# Side-chain replacements in a minibinder against a DUF771 domain-containing protein

A binder for this site on a DUF771 domain-containing protein had to cover a chemically mixed, mostly helical surface. Prolines, isoleucines and aromatic rings lay among glutamates, asparagines and serines. Covering nonpolar groups releases ordered water, but covering polar groups costs energy unless they find new partners, so each binder side chain had to suit its immediate surroundings.

Target sequence, possibly a single domain of the protein: MIELLNLDVLNNIIDSRILMNSPQNKEDELTAWWDIEDLKRECKKGNQWCIDMLNYPPFKNELTKLKIVYYPKHNREGYSMVAKQMKQWLIENHSIIRESASIFRTS

Starting 93-residue minibinder: EEEEEEEEEEEEEEEEEEEITRRRRRSANRALDRMRKQGVSESRLEKIRKVFQEAIESGTVKTKIRIILELRKLINKKAFRIFHKAFIKVFFQ

Predicted starting complex, target first:
Amino acid sequence: MIELLNLDVLNNIIDSRILMNSPQNKEDELTAWWDIEDLKRECKKGNQWCIDMLNYPPFKNELTKLKIVYYPKHNREGYSMVAKQMKQWLIENHSIIRESASIFRTS
Amino acid sequence: EEEEEEEEEEEEEEEEEEEITRRRRRSANRALDRMRKQGVSESRLEKIRKVFQEAIESGTVKTKIRIILELRKLINKKAFRIFHKAFIKVFFQ
Repeated sequence: MIELLNLDVLNNIIDSRILMNSPQNKEDELTAWWDIEDLKRECKKGNQWCIDMLNYPPFKNELTKLKIVYYPKHNREGYSMVAKQMKQWLIENHSIIRESASIFRTS
Repeated sequence: EEEEEEEEEEEEEEEEEEEITRRRRRSANRALDRMRKQGVSESRLEKIRKVFQEAIESGTVKTKIRIILELRKLINKKAFRIFHKAFIKVFFQ
């Protein structure tokens, strides 16, 4: 019964193609921008931790130069990040970020 | 004529890099003097001087951050703050 329903011939090639064309990386591409809440979710850290990390000058200098993070100019602006590149940067720099936390959290 | 323009651009880039290196060395020397006044031993100051030189020669942000992390282990908190502020100003401002 269930297999016949899945063979519901009309189980649309479109639906199957959508599922097959949605590898792990495509959803990251569709979510082009992160805000601070996305960064918190990715790092599994609190709001201030993420802000301190983004504003540590070695990181800020690099993230700005690479055009990955756009820093707010005013208190009411939020952070904006290129999602795919920020995720990759976090992966590539995981060890350095973790080790630097004792420095950037007490500034 | 086109080769001459390319050579001029390369010479200007080398002069700019040399000027940046000179500014970084001066700033590092000022930081060392401050640390000496704060009581950092000459043995530690020599290590810190070599750290600045290594950082001036290094090309990556990761290498510079690892240098910061290692030095934090070697000197007291007050000297590290002076060093860190100077290091950031020299390399990341």

The binder presented its third and fourth helices, and the loop after them, to the target. Each variant made one replacement in the best design so far and was compared with it. All structures, and every gain, loss or tie described here, were computed rather than measured.

## S58T

S58T was predicted to have no effect on binding. Ser58 lay in a binder loop without lasting contact with the target. Threonine kept the hydroxyl and added a methyl group, but made no lasting contact either, and serine stayed.

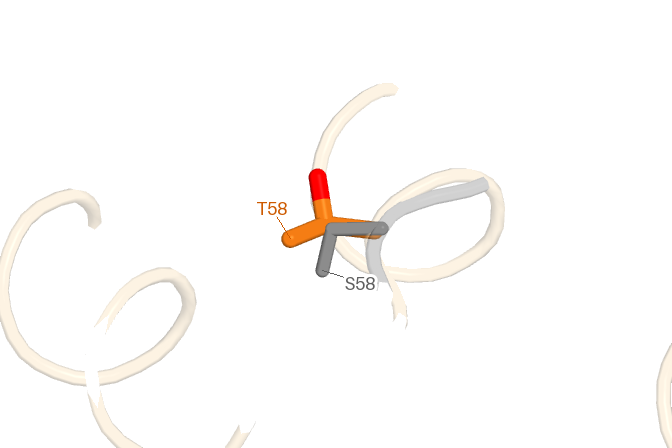
S58T, with the old side chain gray and the new one orange; target residues, blue in these close-ups, are too distant to appear. Each close-up shows one of several predicted models, with close polar atoms joined by dashes; a bond that most other predictions lack is treated as absent in the text.

## V61K

With V61K, the modelled interface was likely worse than that of the best design so far. Val61, in the binder's third helix, had rested against the target's Pro58, whereas lysine lay against the target's Glu62 without forming a salt bridge. The binder's Lys62 also lost its hydrogen bond to the target's Glu92 backbone, and its Arg66 and Phe92 lost contact with the target's Ile96 and Pro57, respectively. A compact nonpolar group apparently suited the proline ring better, and valine was kept.

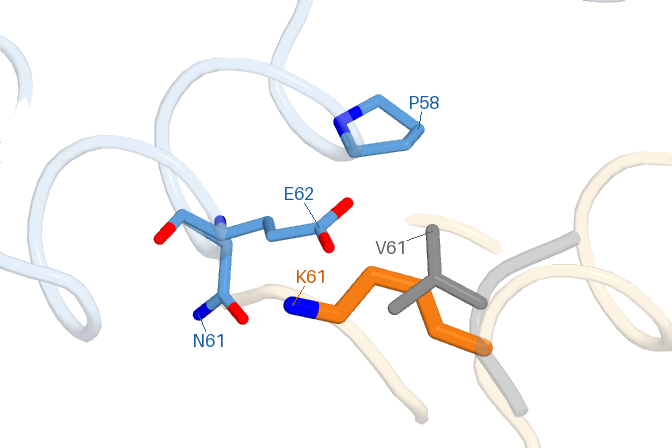
V61K beside the target's Pro58, Asn61 and Glu62.

## F80Q

F80Q left the binder's predicted hold on the target far looser. Phe80, in the fourth helix, had laid its ring against the target's Ile103. The glutamine variant could not be placed reliably on the target, so its contacts were unknown. A polar amide was presumably a poor cover for an isoleucine.

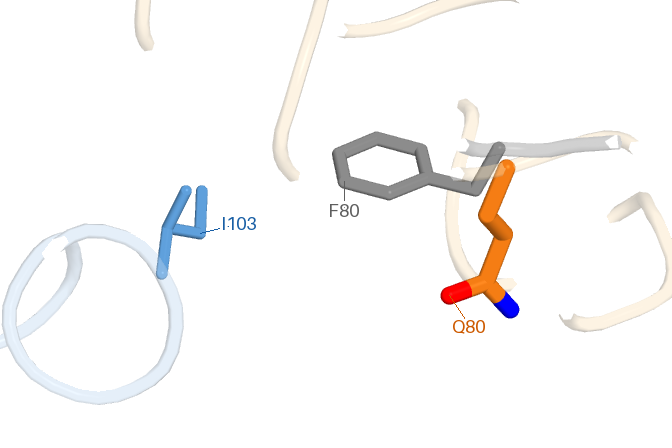
F80Q and the target's Ile103.

## F80Y

The F80Y variant was expected to bind far worse. Tyrosine differs from phenylalanine only by a hydroxyl, yet it merely grazed the target's Ile103. The binder's His84 also stopped packing against the target's Tyr56, although its Val61 gained contact with the target's Glu62. Together with the glutamine result, this suggested that position 80 tolerated polar groups poorly, even on an aromatic ring. Phenylalanine remained.

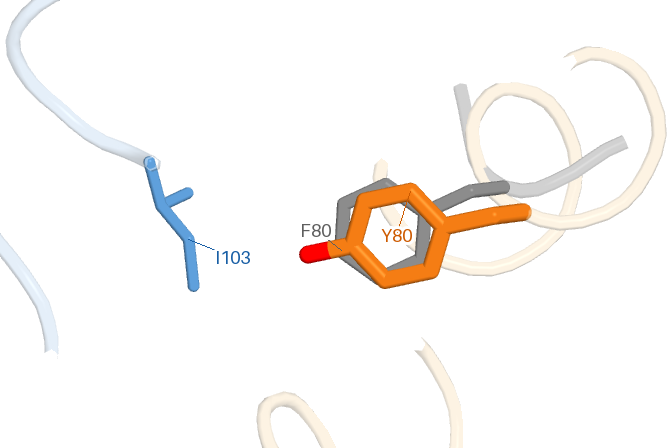
F80Y and the target's Ile103.

## E54Q

E54Q had no appreciable effect on computed binding. It removed a negative charge from the binder's second helix, where neither glutamate nor glutamine engaged the target consistently. It was not carried forward.

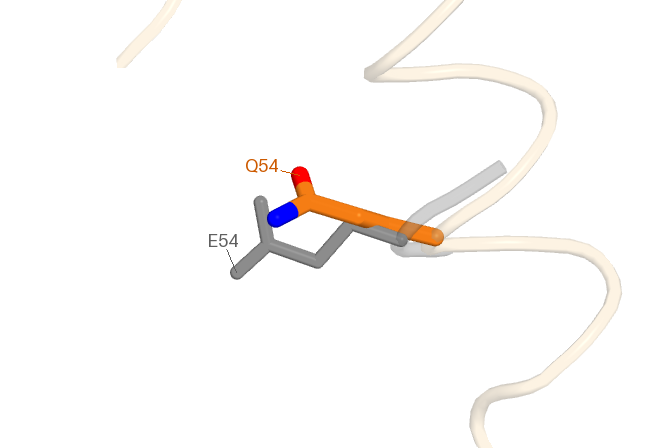
E54Q, with no target residue near enough to draw.

## K37R

The interface predicted for K37R was about as good as that of the best design so far. Arginine preserved the positive charge at this position in the first helix and, like lysine, found no stable partner on the target. Lysine stayed.

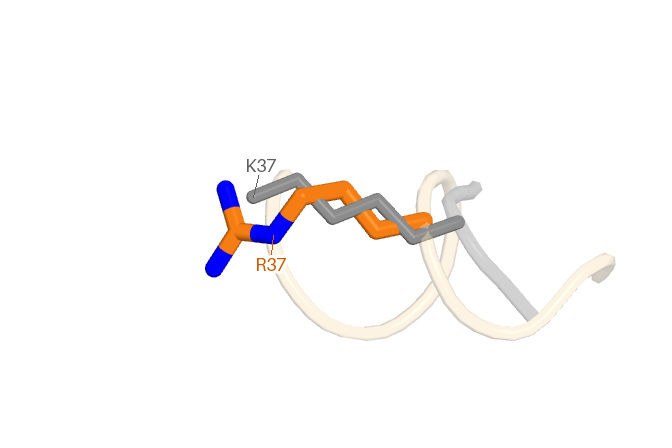
K37R, with the old binder superimposed on the new pose and no target residue in range.

## I68T

I68T left the modelled hold much as it was. Ile68, in the third helix, had only brushed the target's Tyr56 and Ile103, and the smaller, more polar threonine kept no regular contact. Those glancing contacts probably contributed little, but the replacement offered no gain and was set aside.

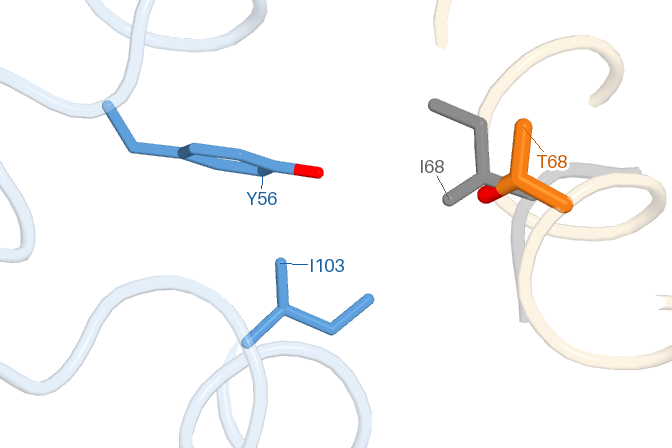
I68T near the target's Tyr56 and Ile103.

## I88E

For the I88E variant, far weaker binding was predicted. Ile88, in the fourth helix, had covered the target's adjacent Pro57 and Pro58, while glutamate retained only Pro57. Proline rings offer a carboxylate no hydrogen-bond donor, so the likely costs were lost nonpolar packing and a charge partly shielded from water. Isoleucine was kept.

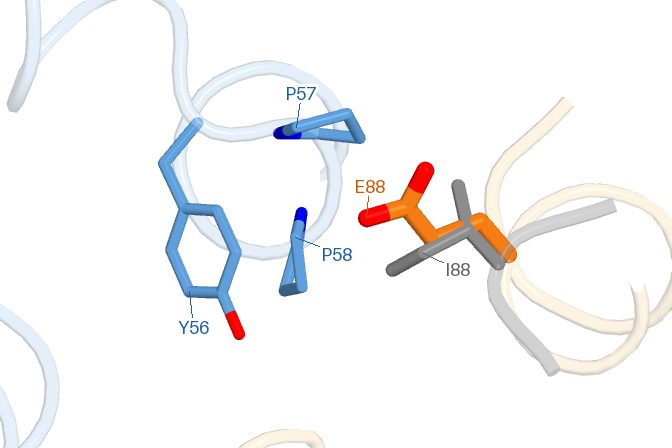
I88E beside the target's Tyr56, Pro57 and Pro58.

## F91L

F91L was unfavorable for predicted binding. Neither side chain at this fourth-helix position made sustained contact with the target, but the neighbors changed. The binder's Ile88 lost the target's Pro58, and its Phe92 lost the target's Pro57 and Asn61. The ring of Phe91 may have helped position these contacting residues, and it was retained.

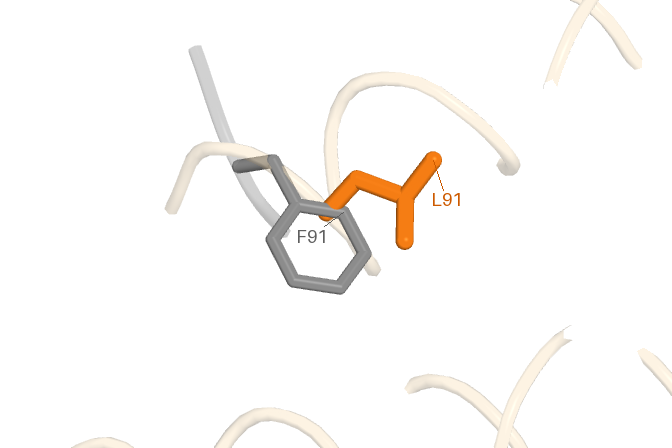
F91L, with the old binder superimposed on the new pose and no target residue close by.

## I67L

With I67L, the computed interface was likely better than that of the best design so far. Neither isomer at this third-helix position touched the target steadily, so the contacts did not explain the gain. Leucine generally favors helices more than isoleucine does and might have steadied this one. The variant became the best design so far.

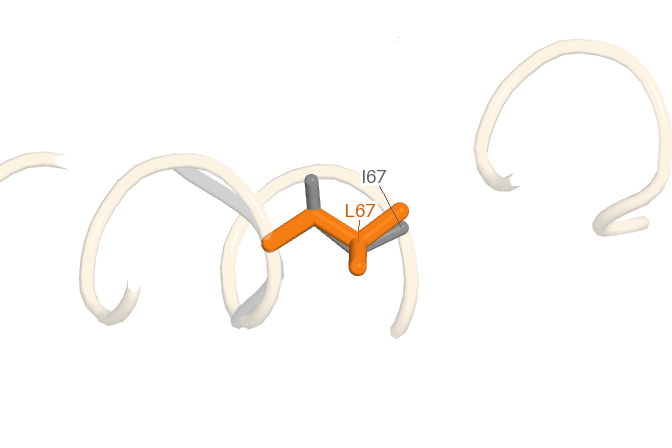
I67L, with no target residue within drawing distance.

## I65D

I65D made the expected hold on the target far looser. Ile65, in the third helix, had nestled against the target's Pro58, Phe59 and Ile96. No dependable bound arrangement emerged for aspartate. Placing a carboxylate in that nonpolar patch would probably strip it of water without compensation, and the variant was dropped.

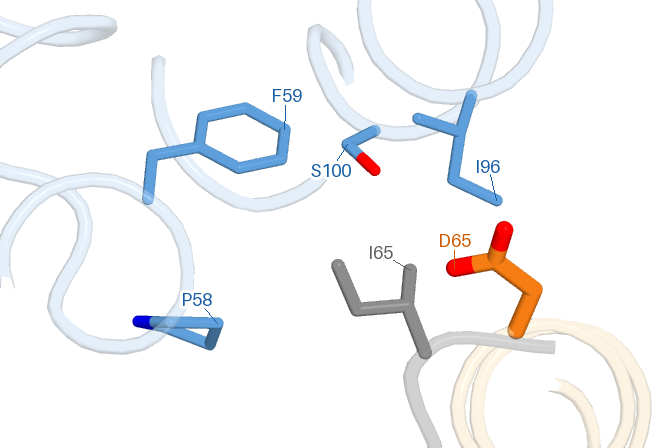
I65D, with the variant superimposed on the earlier design's pose, beside the target's Pro58, Phe59, Ile96 and Ser100.

## I65H

The I65H variant was predicted to bind far worse. Histidine still reached the target's Pro58, Phe59 and Ile96, but the binder's Val61 came away from Pro58, and its Lys62 lost both the hydrogen bond to the target's Glu92 backbone and contact with Asn93. The rigid, polar ring seemed to fit at its neighbors' expense: touching the same residues was not enough. It too was dropped.

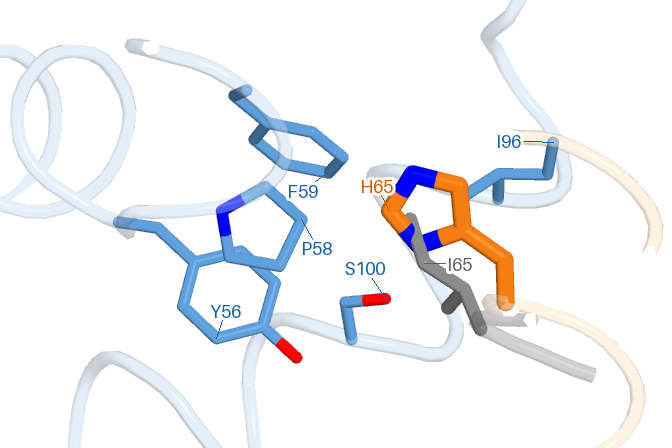
I65H among the target's Tyr56, Pro58, Phe59, Ile96 and Ser100.

## K62A

K62A had essentially no effect on modelled binding. Lys62, in the third helix, had hydrogen-bonded to the target's Glu92 backbone and leaned on Asn93. Alanine only skimmed the target's Ile96, while the binder's Ile65 gained contact with the target's Tyr56. The hydrogen bond was either worth little in competition with water or offset by the new packing. Lysine stayed.

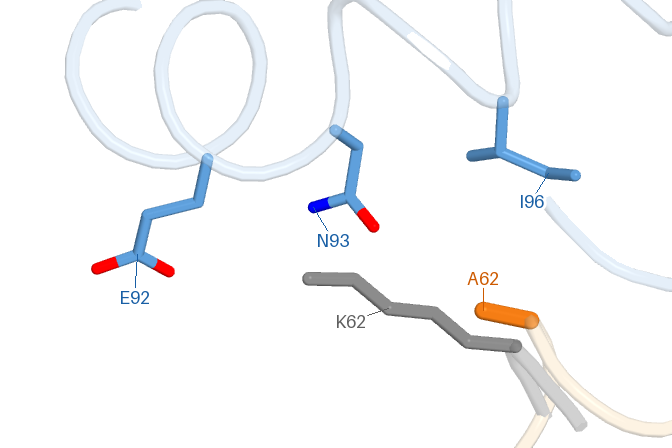
K62A near the target's Glu92, Asn93 and Ile96.

## R66Y

The interface computed for R66Y was roughly equal to that of the best design so far. Arg66, in the third helix, had lain against the target's Ile96 and formed a salt bridge with Glu99. Tyrosine kept the packing but not the salt bridge, and the binder's Lys62 slipped off the target's Asn93. Covering Ile96 may have mattered more than pairing charges. Arginine was retained.

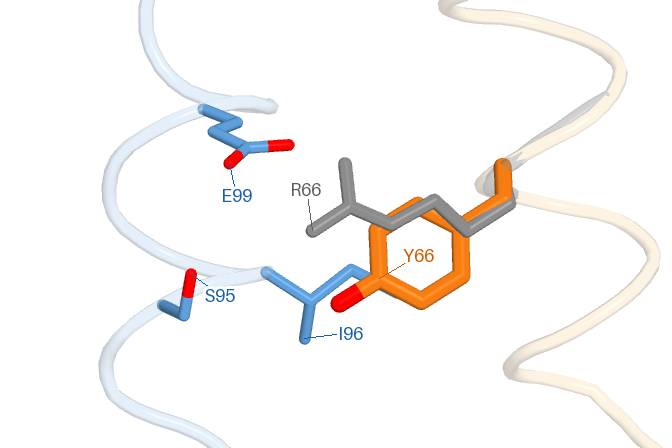
R66Y beside the target's Ser95, Ile96 and Glu99.

## I65V

I65V left the predicted hold tighter. Valine, one methylene smaller than isoleucine, still packed against the target's Pro58 and Ile96 but no longer against Phe59. The binder's Lys62 also lost the target's Asn93, and its Leu69 lost the target's Ile103. Since contacts were only lost, they did not account for the gain. Considered alongside aspartate and histidine, the result suggested a tight space best filled by a small nonpolar group. This variant, which also carried I67L, became the best design so far.

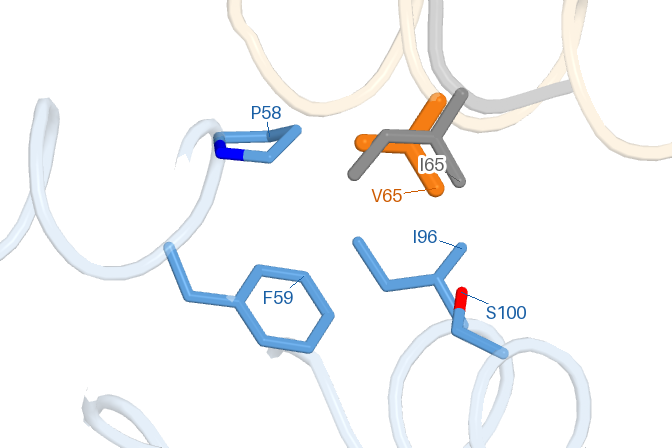
I65V among the target's Pro58, Phe59, Ile96 and Ser100.

## R72L

The R72L variant was expected to bind no differently. Arg72, in the third helix, had hydrogen-bonded to the target's Ser102 and Glu99 backbone while packing against Ile103. Leucine preserved only the packing, which suggested that this nonpolar contact could suffice. The replacement was not adopted.

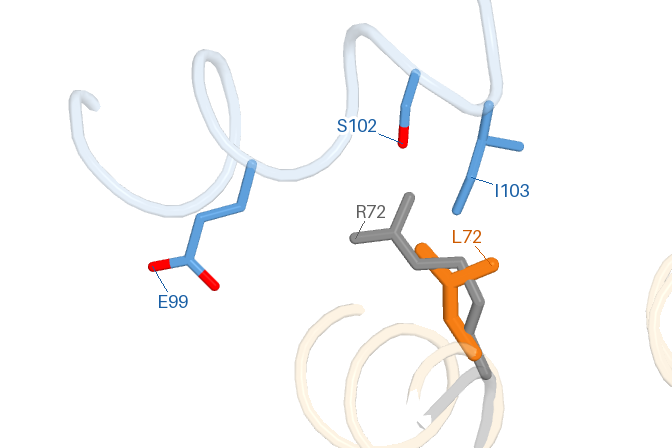
R72L near the target's Glu99, Ser102 and Ile103.

## L69R

L69R was strongly unfavorable for computed binding. Leu69, in the third helix, had rested against the target's Glu99. Arginine kept that contact and added a salt bridge to it, but the binder's Arg66 lost its packing on the target's Ile96. The long, charged side chain may have crowded or repelled Arg66, a helical turn away, at a cost the salt bridge did not repay. Leucine remained.

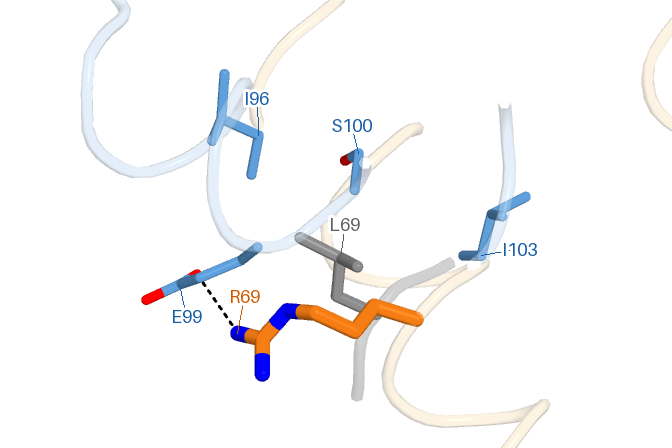
L69R among the target's Ile96, Glu99, Ser100 and Ile103.

## The design with I67L and I65V

The best design overall carried I67L and I65V. Its interface was modelled with confidence, and it was predicted to bind better than the starting design.

Final sequence: EEEEEEEEEEEEEEEEEEEITRRRRRSANRALDRMRKQGVSESRLEKIRKVFQEAIESGTVKTKVRLILELRKLINKKAFRIFHKAFIKVFFQ

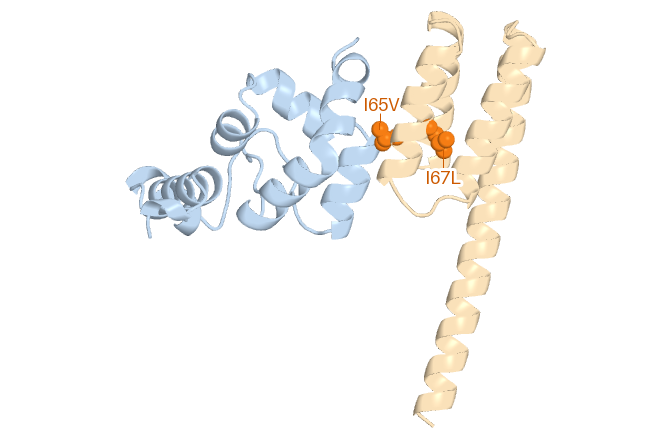
The final complex, with the target pale blue, the binder pale orange and the side chains that differ from the start as orange spheres.

## What the target asked of a binder

The predictions favored nonpolar side chains over the target's prolines and isoleucines. On the binder, that meant compact Val61 against Pro58, Val65 against Pro58 and Ile96, Ile88 across Pro57 and Pro58, and Phe80 against Ile103. Leu69 was preferred to arginine even beside the target's Glu99. Behind the contacts, the models favored leucine at binder position 67 and phenylalanine at 91.

The binder's His84 hydrogen-bonded to the target's Tyr56 and packed against it and Ile103, while its Phe92 covered Pro57, Pro58 and Asn61; neither was varied. The polar contacts of the binder's Lys62, Arg66 and Arg72 were individually dispensable in the models, although the replacements at 66 and 72 both preserved packing against an isoleucine.

The predictions argued against charged or polar groups at binder positions 61, 65, 69, 80 and 88, even a single added hydroxyl at 80, and against gaining a salt bridge at the expense of neighboring nonpolar packing.